# Reshaping a nanobody's interface with RepB

The target is RepB, a bacterial plasmid replication protein, or possibly one domain of it: MRLKMLKELFSAGVLRGATVIPSGNDQSAWKLMVHKLSGESVAVTVAAKPEDKIYIRLNAALMDAHRLGFRDVAVQLPEEFEREDSQRTGPLR

The starting binder is a 115-residue nanobody: QVQLQESGGGLVQAGGSLRLSCAVSGITVSGNDMYWYRQAPGKQRELVAIILSDGFTGYADSAKGRFTISRDNTKNTVYLQMDNLKPEDTAVYYCNANSGGRDYWGQGTQVTVSS

The predicted pose of the binder on its target:
């Protein structure tokens, strides 16, 4: 679901929470899940496409949750969790 | 295939009531989240009310306490009961569904509230 629509749903009081989850690939990437009061959960999508938005940095997912209106956000950590820039070769810039 | 048709708009005095209807075909109202939007001239379209697929309802602040969204699954129809209408409620009201990654819109129904 697009961010614009989720903002409207937040304002209408039909959302109960948001959770950042691992994307399920072998890179450190994230999805933002939004929970409806019905018990259904939906992923934030790319604005022009029905595909899930993939966040390379955890902070980017948290910023979108904040933009929606959330102030408490759950994060599901993967079993193997490393600092986002750990094990990179070359300068950390 | 998916069609949304609004009806029940018109001219009403401030403090009056109207009931809007949205007849739906091609999808089921019970299987989808259903929405009412409105758009006043020169303004952006805004959410008014939502009914979730399981029947849970939500409202924009401007509609809370005055408007009620409901549905009749046997008629495949969504309703917006509008009470205590105000001139600022004057707008075209649209029924909407998001199903299968597509947005479906009705043509809209005009609501005009005179003082």
């Amino acid at each position: 679901m697009r961010l614009k629509m989720l903002k409207e749903l937040f304002s209408a009081g039909v959302l109960r929470g948001a959770t950042v989850i691992p994307s399920g690939n072998d890179q450190s990437a994230w999805k933002l899940m939004v929970h409806k009061l019905s018990g259904e959960s939906v992923a934030v999508t790319v604005a022009a496409k029905p595909e899930d938005k993939i966040y390379i940095r955890l902070n980017a997912a948290l910023m979108d949750a904040h933009r929606l209106g959330f102030r408490d956000v759950a994060v599901q950590l993967p079993e193997e969790f490393e600092r986002e820039d750990s094990q990179r070769t070359g300068p950390l810039r | 295939q998916v069609q949304l048709q609004e009806s029940g708009g018109g001219l009403v005095q401030a403090g009056g009531s109207l009931r809007l209807s949205c007849a739906v075909s091609g999808i089921t109202v019970s299987g989808n989240d259903m929405y009412w939007y409105r758009q006043a001239p020169g303004k952006q379209r805004e959410l008014v009310a939502i009914i979730l697929s399981d029947g849970f309802t939500g409202y924009a602040d401007s509609a809370k306490g005055r408007f009620t969204i409901s549905r009749d699954n046997t008629k495949n129809t969504v309703y917006l009961q509008m009470d205590n209408l105000k001139p600022e409620d004057t707008a075209v009201y649209y029924c909407n569904a998001n199903s299968g990654g597509r947005d479906y819109w009705g043509q809209g129904t005009q609501v005009t509230v005179s003082s």

Residues are numbered sequentially along each chain, not by an antibody scheme. The site has two parts. On a helical stretch, the target's Met5, Glu8 and Leu9 meet the binder's Tyr35, Leu47 and Ile50, respectively. Nearby, the binder's CDR2 loop covers the target's Val14, Leu37 and Ser38, while Asp33 in CDR1 forms a salt bridge with the target's Lys36.

All structures and outcomes here come from computation, not from experiment. Each round alters the working design, the best so far, and is judged against it.

## CDR2 beside the target's Leu37

Round 1 changes the binder's Phe56 to Val and Gly58 to Ile. Phe56 packs against the target's Leu37, while Gly58 only grazes Ala12 and Val14. The variant's predicted grip is far looser than before. No reliable binding pose emerges. Lost packing at 56 or crowding at 58 could be responsible, but the pair cannot be separated.

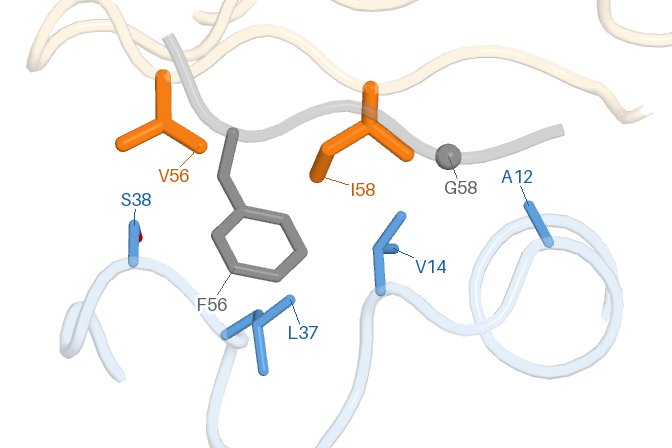
Phe56 to Val and Gly58 to Ile near the target's Ala12, Val14, Leu37 and Ser38, with old side chains gray, new ones orange and target residues blue. Here and below, any dashes link polar atoms that lie close in one sampled model; the discussion ignores those that don't recur across predictions.

Round 2 changes Phe56 to Trp, giving the target's Leu37 a larger aromatic neighbor. According to the prediction, this makes the binder much worse at holding the target. Its placement is again uncertain, perhaps because the double ring is too bulky here. The starting sequence remains the working design.

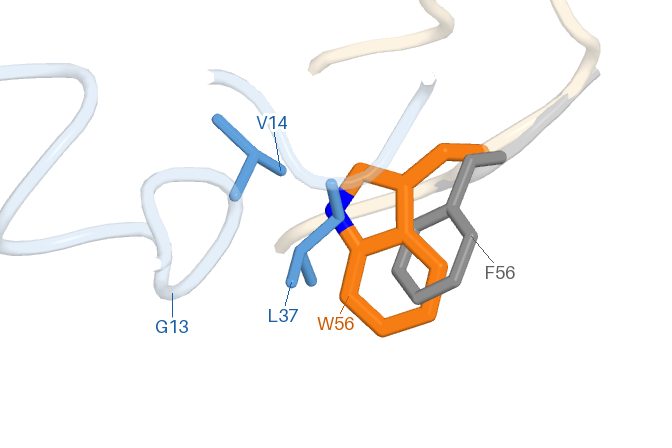
Phe56 to Trp, laid onto the earlier pose, near the target's Gly13, Val14 and Leu37.

## CDR3 and the target's N-terminus

Round 3 changes Asn98, which has no steady contact with the target, to Tyr. Predicted binding is stronger than that of the working design. Tyr98 packs on the target's Met1 and Met5, and methionine's flexible, nonpolar side chain plausibly suits an aromatic ring. Elsewhere, the binder's Tyr35 gains contact with Leu9, Phe56 reaches Ser38, and Asp103 forms a salt bridge with Arg2. Tyr98 is carried forward.

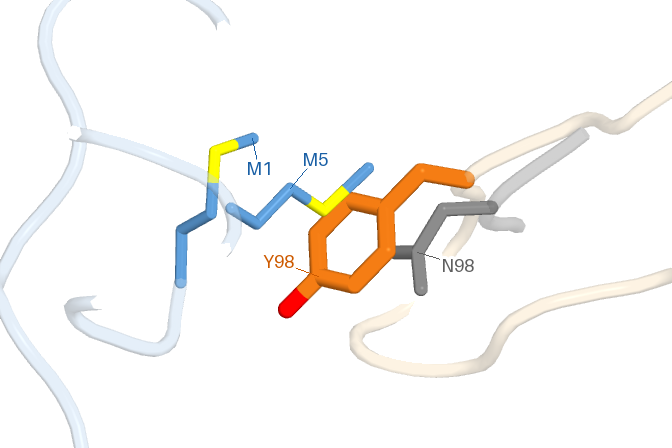
Asn98 to Tyr beside the target's Met1 and Met5.

Round 4 changes that Tyr98 to Asp, setting a charge where the ring meets both methionines. The modelled grip is looser. Asp98 only brushes the target's Met1, probably being too short and polar to cover the patch. The binder's Gln44 gains a hydrogen bond to Lys4, but Tyr37 loses one to Glu8 and Phe56 leaves Ser38. Tyr98 stays.

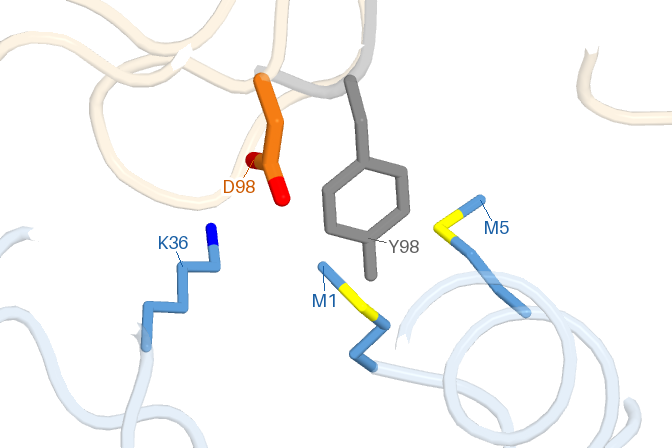
Tyr98 to Asp with the target's Met1, Met5 and Lys36.

## Around the target's Lys36 and Val14

Round 5 changes Leu52, which packs on the target's Val14, Lys36 and Ser38, to Ile. The prediction is that this leaves the binder worse at holding the target. Ile52 keeps Val14 and Ser38 but trades Lys36 for Leu37. These side chains are isomers, so shape is the likely cause: isoleucine branches closer to the backbone.

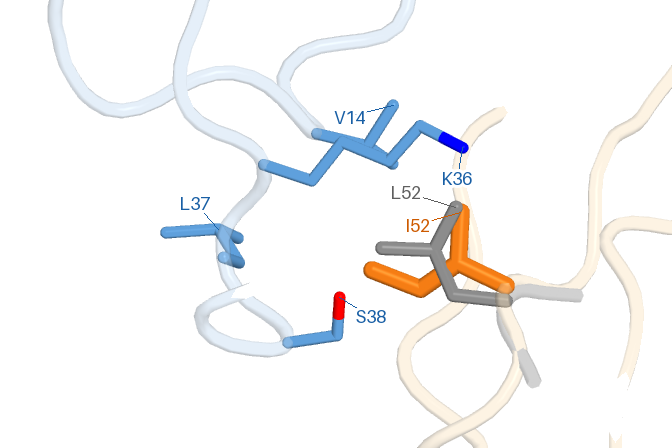
Leu52 to Ile among the target's Val14, Lys36, Leu37 and Ser38.

Round 6 changes Asp33 to Ser. The aspartate pairs with the target's Lys36 but also lies near the like-charged Glu40. Computed binding is far weaker than the working design's, and no trustworthy pose is found. The salt bridge apparently matters more than any relief from repulsion.

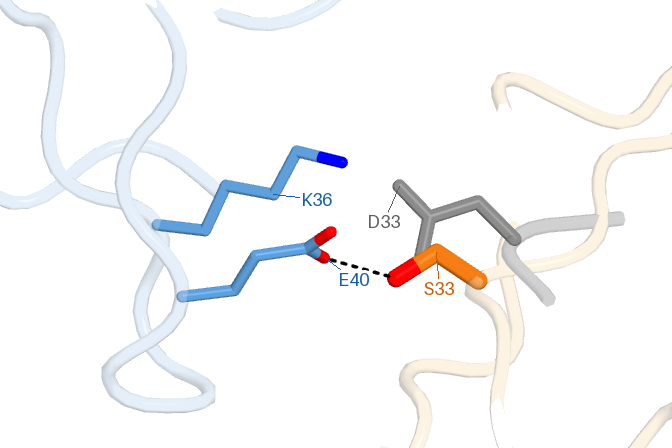
Asp33 to Ser near the target's Lys36 and Glu40.

Round 7 changes Tyr35 to Leu and Gly58 to Phe. Tyr35 rests on the target's Met5 and Leu9, and Gly58 skims Ala12 and Val14. The expected grip is much looser, with no settled pose. Both pairs that enlarge Gly58 fare badly, suggesting little room there, although losing Tyr35 could equally explain this result.

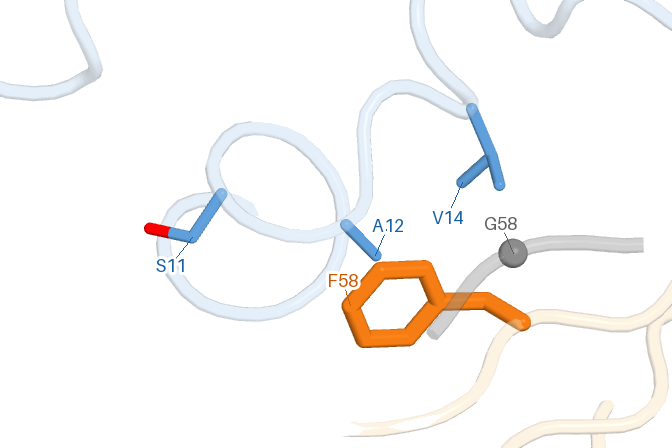
Gly58 to Phe near the target's Ser11, Ala12 and Val14.

Round 8 changes Leu52 to Val, shortening the side chain that meets the target's Val14, Lys36 and Ser38. According to the prediction, the binder becomes far worse at holding the target, and it cannot be placed reliably. Valine shares isoleucine's early branch and is smaller still, so leucine's reach seems important. Tyr98 remains the only substitution retained.

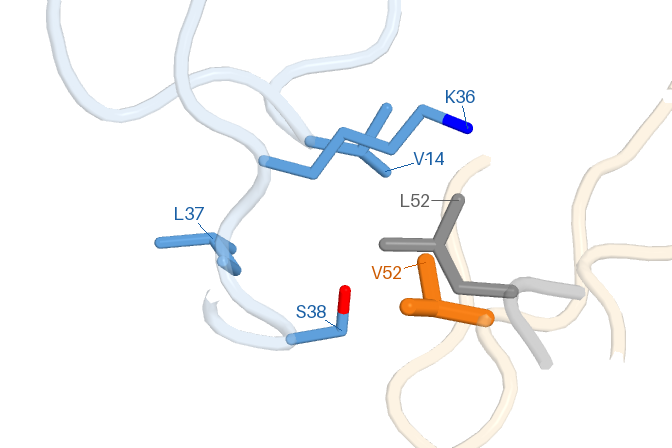
Leu52 to Val with the target's Val14, Lys36, Leu37 and Ser38.

## CDR3 around the target's Met5

Round 9 changes Asn96, in only glancing contact with the target's Met5, to Phe. Predicted binding is far stronger than that of the working design. Phe96 packs against Met5, probably burying nonpolar surface that the small amide covers poorly. Phe96 joins Tyr98 in the working design.

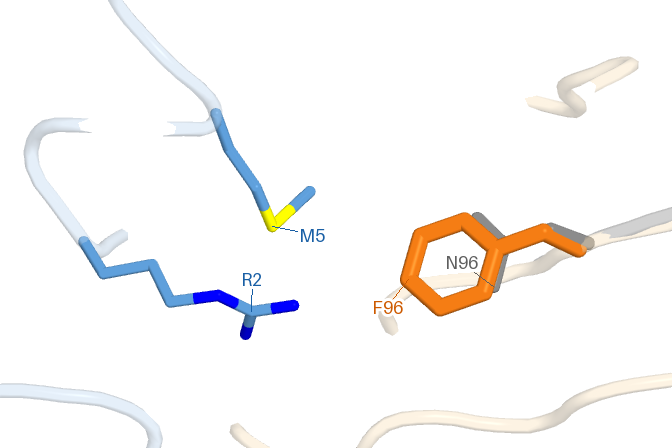
Asn96 to Phe beside the target's Arg2 and Met5.

Round 10 changes Asp103, the salt-bridge partner of the target's Arg2, to Tyr. The modelled grip is about as tight as before. Tyr103 hydrogen-bonds to Arg2's backbone and packs on Met5 and Ala48. New hydrogen bonds also link the binder's Arg45 and Leu47 backbones to Lys4 and Glu8, and Tyr98 to Met1's backbone. However, Tyr35 and Tyr98 lose Met5, and Leu52 loses Lys36. Gains and losses seem to cancel, and Asp103 stays.

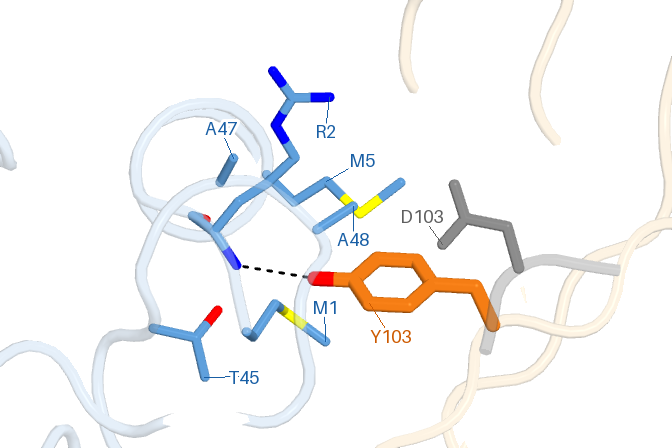
Asp103 to Tyr with the target's Met1, Arg2, Met5, Thr45, Ala47 and Ala48.

Round 11 changes Phe96 to Tyr, adding a hydroxyl to the ring that lies on the target's Met5. The prediction makes this binder worse at holding the target. Tyr96 still packs on Met5, so the contacts do not explain the drop. One possibility is that the hydroxyl is buried without a partner. Phe96 stays.

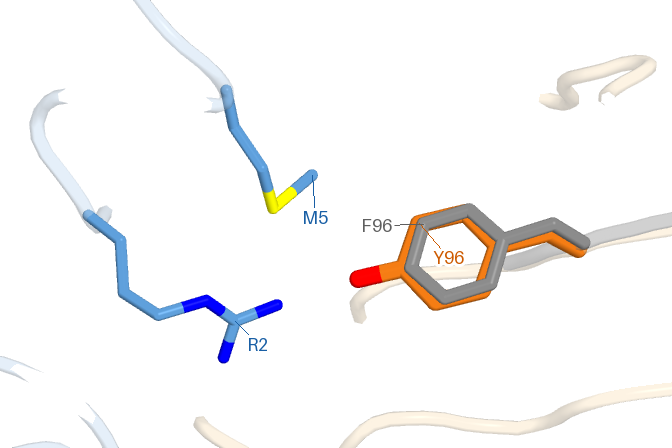
Phe96 to Tyr beside the target's Arg2 and Met5.

## CDR1 and CDR3 across the site

Round 12 changes Asp33 to Leu and Tyr98 to Asp. The old residues supply the salt bridge to the target's Lys36 and the packing on Met1 and Met5. Computed binding is far weaker, with no dependable pose. Replacing either residue alone was already unfavorable, so both losses may contribute.

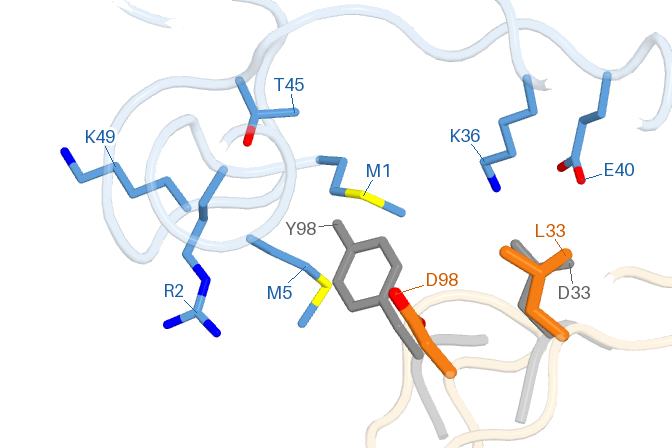
Asp33 to Leu and Tyr98 to Asp with the target's Met1, Arg2, Met5, Lys36, Glu40, Thr45 and Lys49.

Round 13 changes Gly101, which just reaches the target's Pro50, to Phe. The predicted grip is essentially unchanged. Phe101 packs on Lys49 and Pro50, but this contact, perhaps too exposed to count for much, brings no clear benefit. Gly101 stays.

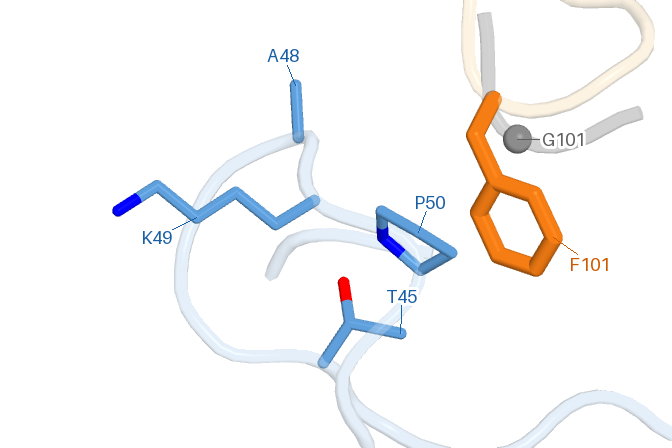
Gly101 to Phe near the target's Thr45, Ala48, Lys49 and Pro50.

## CDR2 along the Leu37–Ser38 loop

Round 14 changes Asp54 to Asn and Phe56 to Ile. Asp54 lies against the target's Ser38, and Phe56 now touches Val14 and Leu37. According to the prediction, the pair makes the binder better at holding the target. Asn54 keeps Ser38 and adds a hydrogen bond to Leu37's backbone, while Ile56 packs on Leu37 alone. An amide can donate a hydrogen bond where a carboxylate cannot, which may help, though neither substitution is tested separately. Both are carried forward.

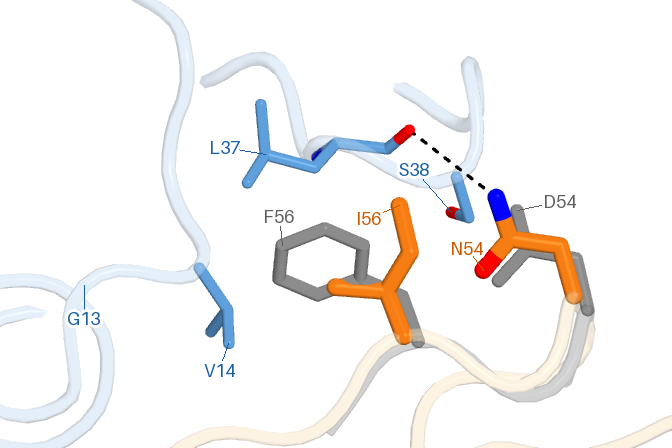
Asp54 to Asn and Phe56 to Ile with the target's Gly13, Val14, Leu37 and Ser38.

## Along the target's helix

Round 15 changes Tyr35 to Arg and Tyr98 to Ser. Between them, these rings cover the target's Met1, Met5 and Leu9. Modelled binding is weaker than the working design's. Arg35 merely grazes Met1, Met5, Glu8 and Leu9, forming no salt bridge, and Ser98 has no lasting contact. Lost nonpolar packing is the likely cause, though its split between the positions is unknown. Both tyrosines stay.

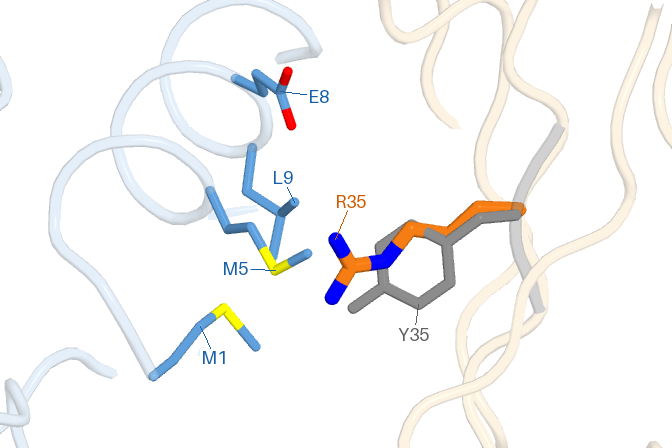
Tyr35 to Arg with the target's Met1, Met5, Glu8 and Leu9.

Round 16 changes Tyr59 to Met. The tyrosine's backbone hydrogen-bonds to the target's Ala12 in the starting design, but the residue now only brushes Ser11 and Ala12. The expected grip is no tighter or looser. Met59 makes the same light contact, suggesting that this side chain contributes little. Tyr59 stays.

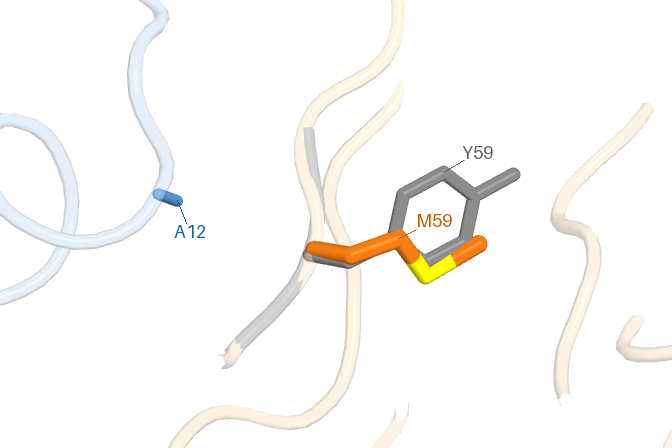
Tyr59 to Met near the target's Ala12.

## What RepB wants from a binder

The best design combines Asp54 to Asn, Phe56 to Ile, Asn96 to Phe and Asn98 to Tyr. It is predicted to bind far better than the starting nanobody, with a confidently modelled interface.

Its sequence is: QVQLQESGGGLVQAGGSLRLSCAVSGITVSGNDMYWYRQAPGKQRELVAIILSNGITGYADSAKGRFTISRDNTKNTVYLQMDNLKPEDTAVYYCFAYSGGRDYWGQGTQVTVSS

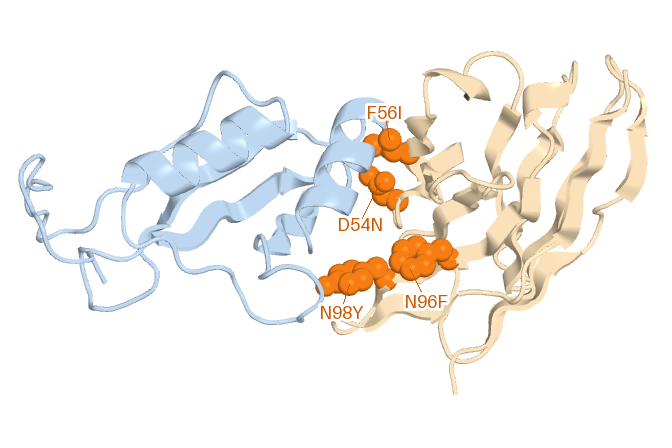
The final complex, with the target pale blue, the binder pale orange and side chains that differ from the start as orange spheres.

The predictions favor aromatic cover for the target's Met1, Met5 and Leu9, supplied by the binder's Phe96, Tyr98 and Tyr35. Around Val14 and the Lys36–Ser38 stretch, they favor Leu52 and the pairing of Asn54 with Ile56. They also favor an acidic residue at 33, facing Lys36. Ile50 on Leu9 and Val14, and Tyr37 and Leu47 on Glu8, support the interface but remain untested. The binder's positions 59, 101 and 103 tolerate the replacements tried, without clear gain.

The predictions argue against early-branching side chains at 52, tryptophan at 56, a hydroxyl on the ring at 96 and small polar residues at 98. Enlarging Gly58 or replacing Tyr35 also looks risky, although that evidence comes only from paired substitutions.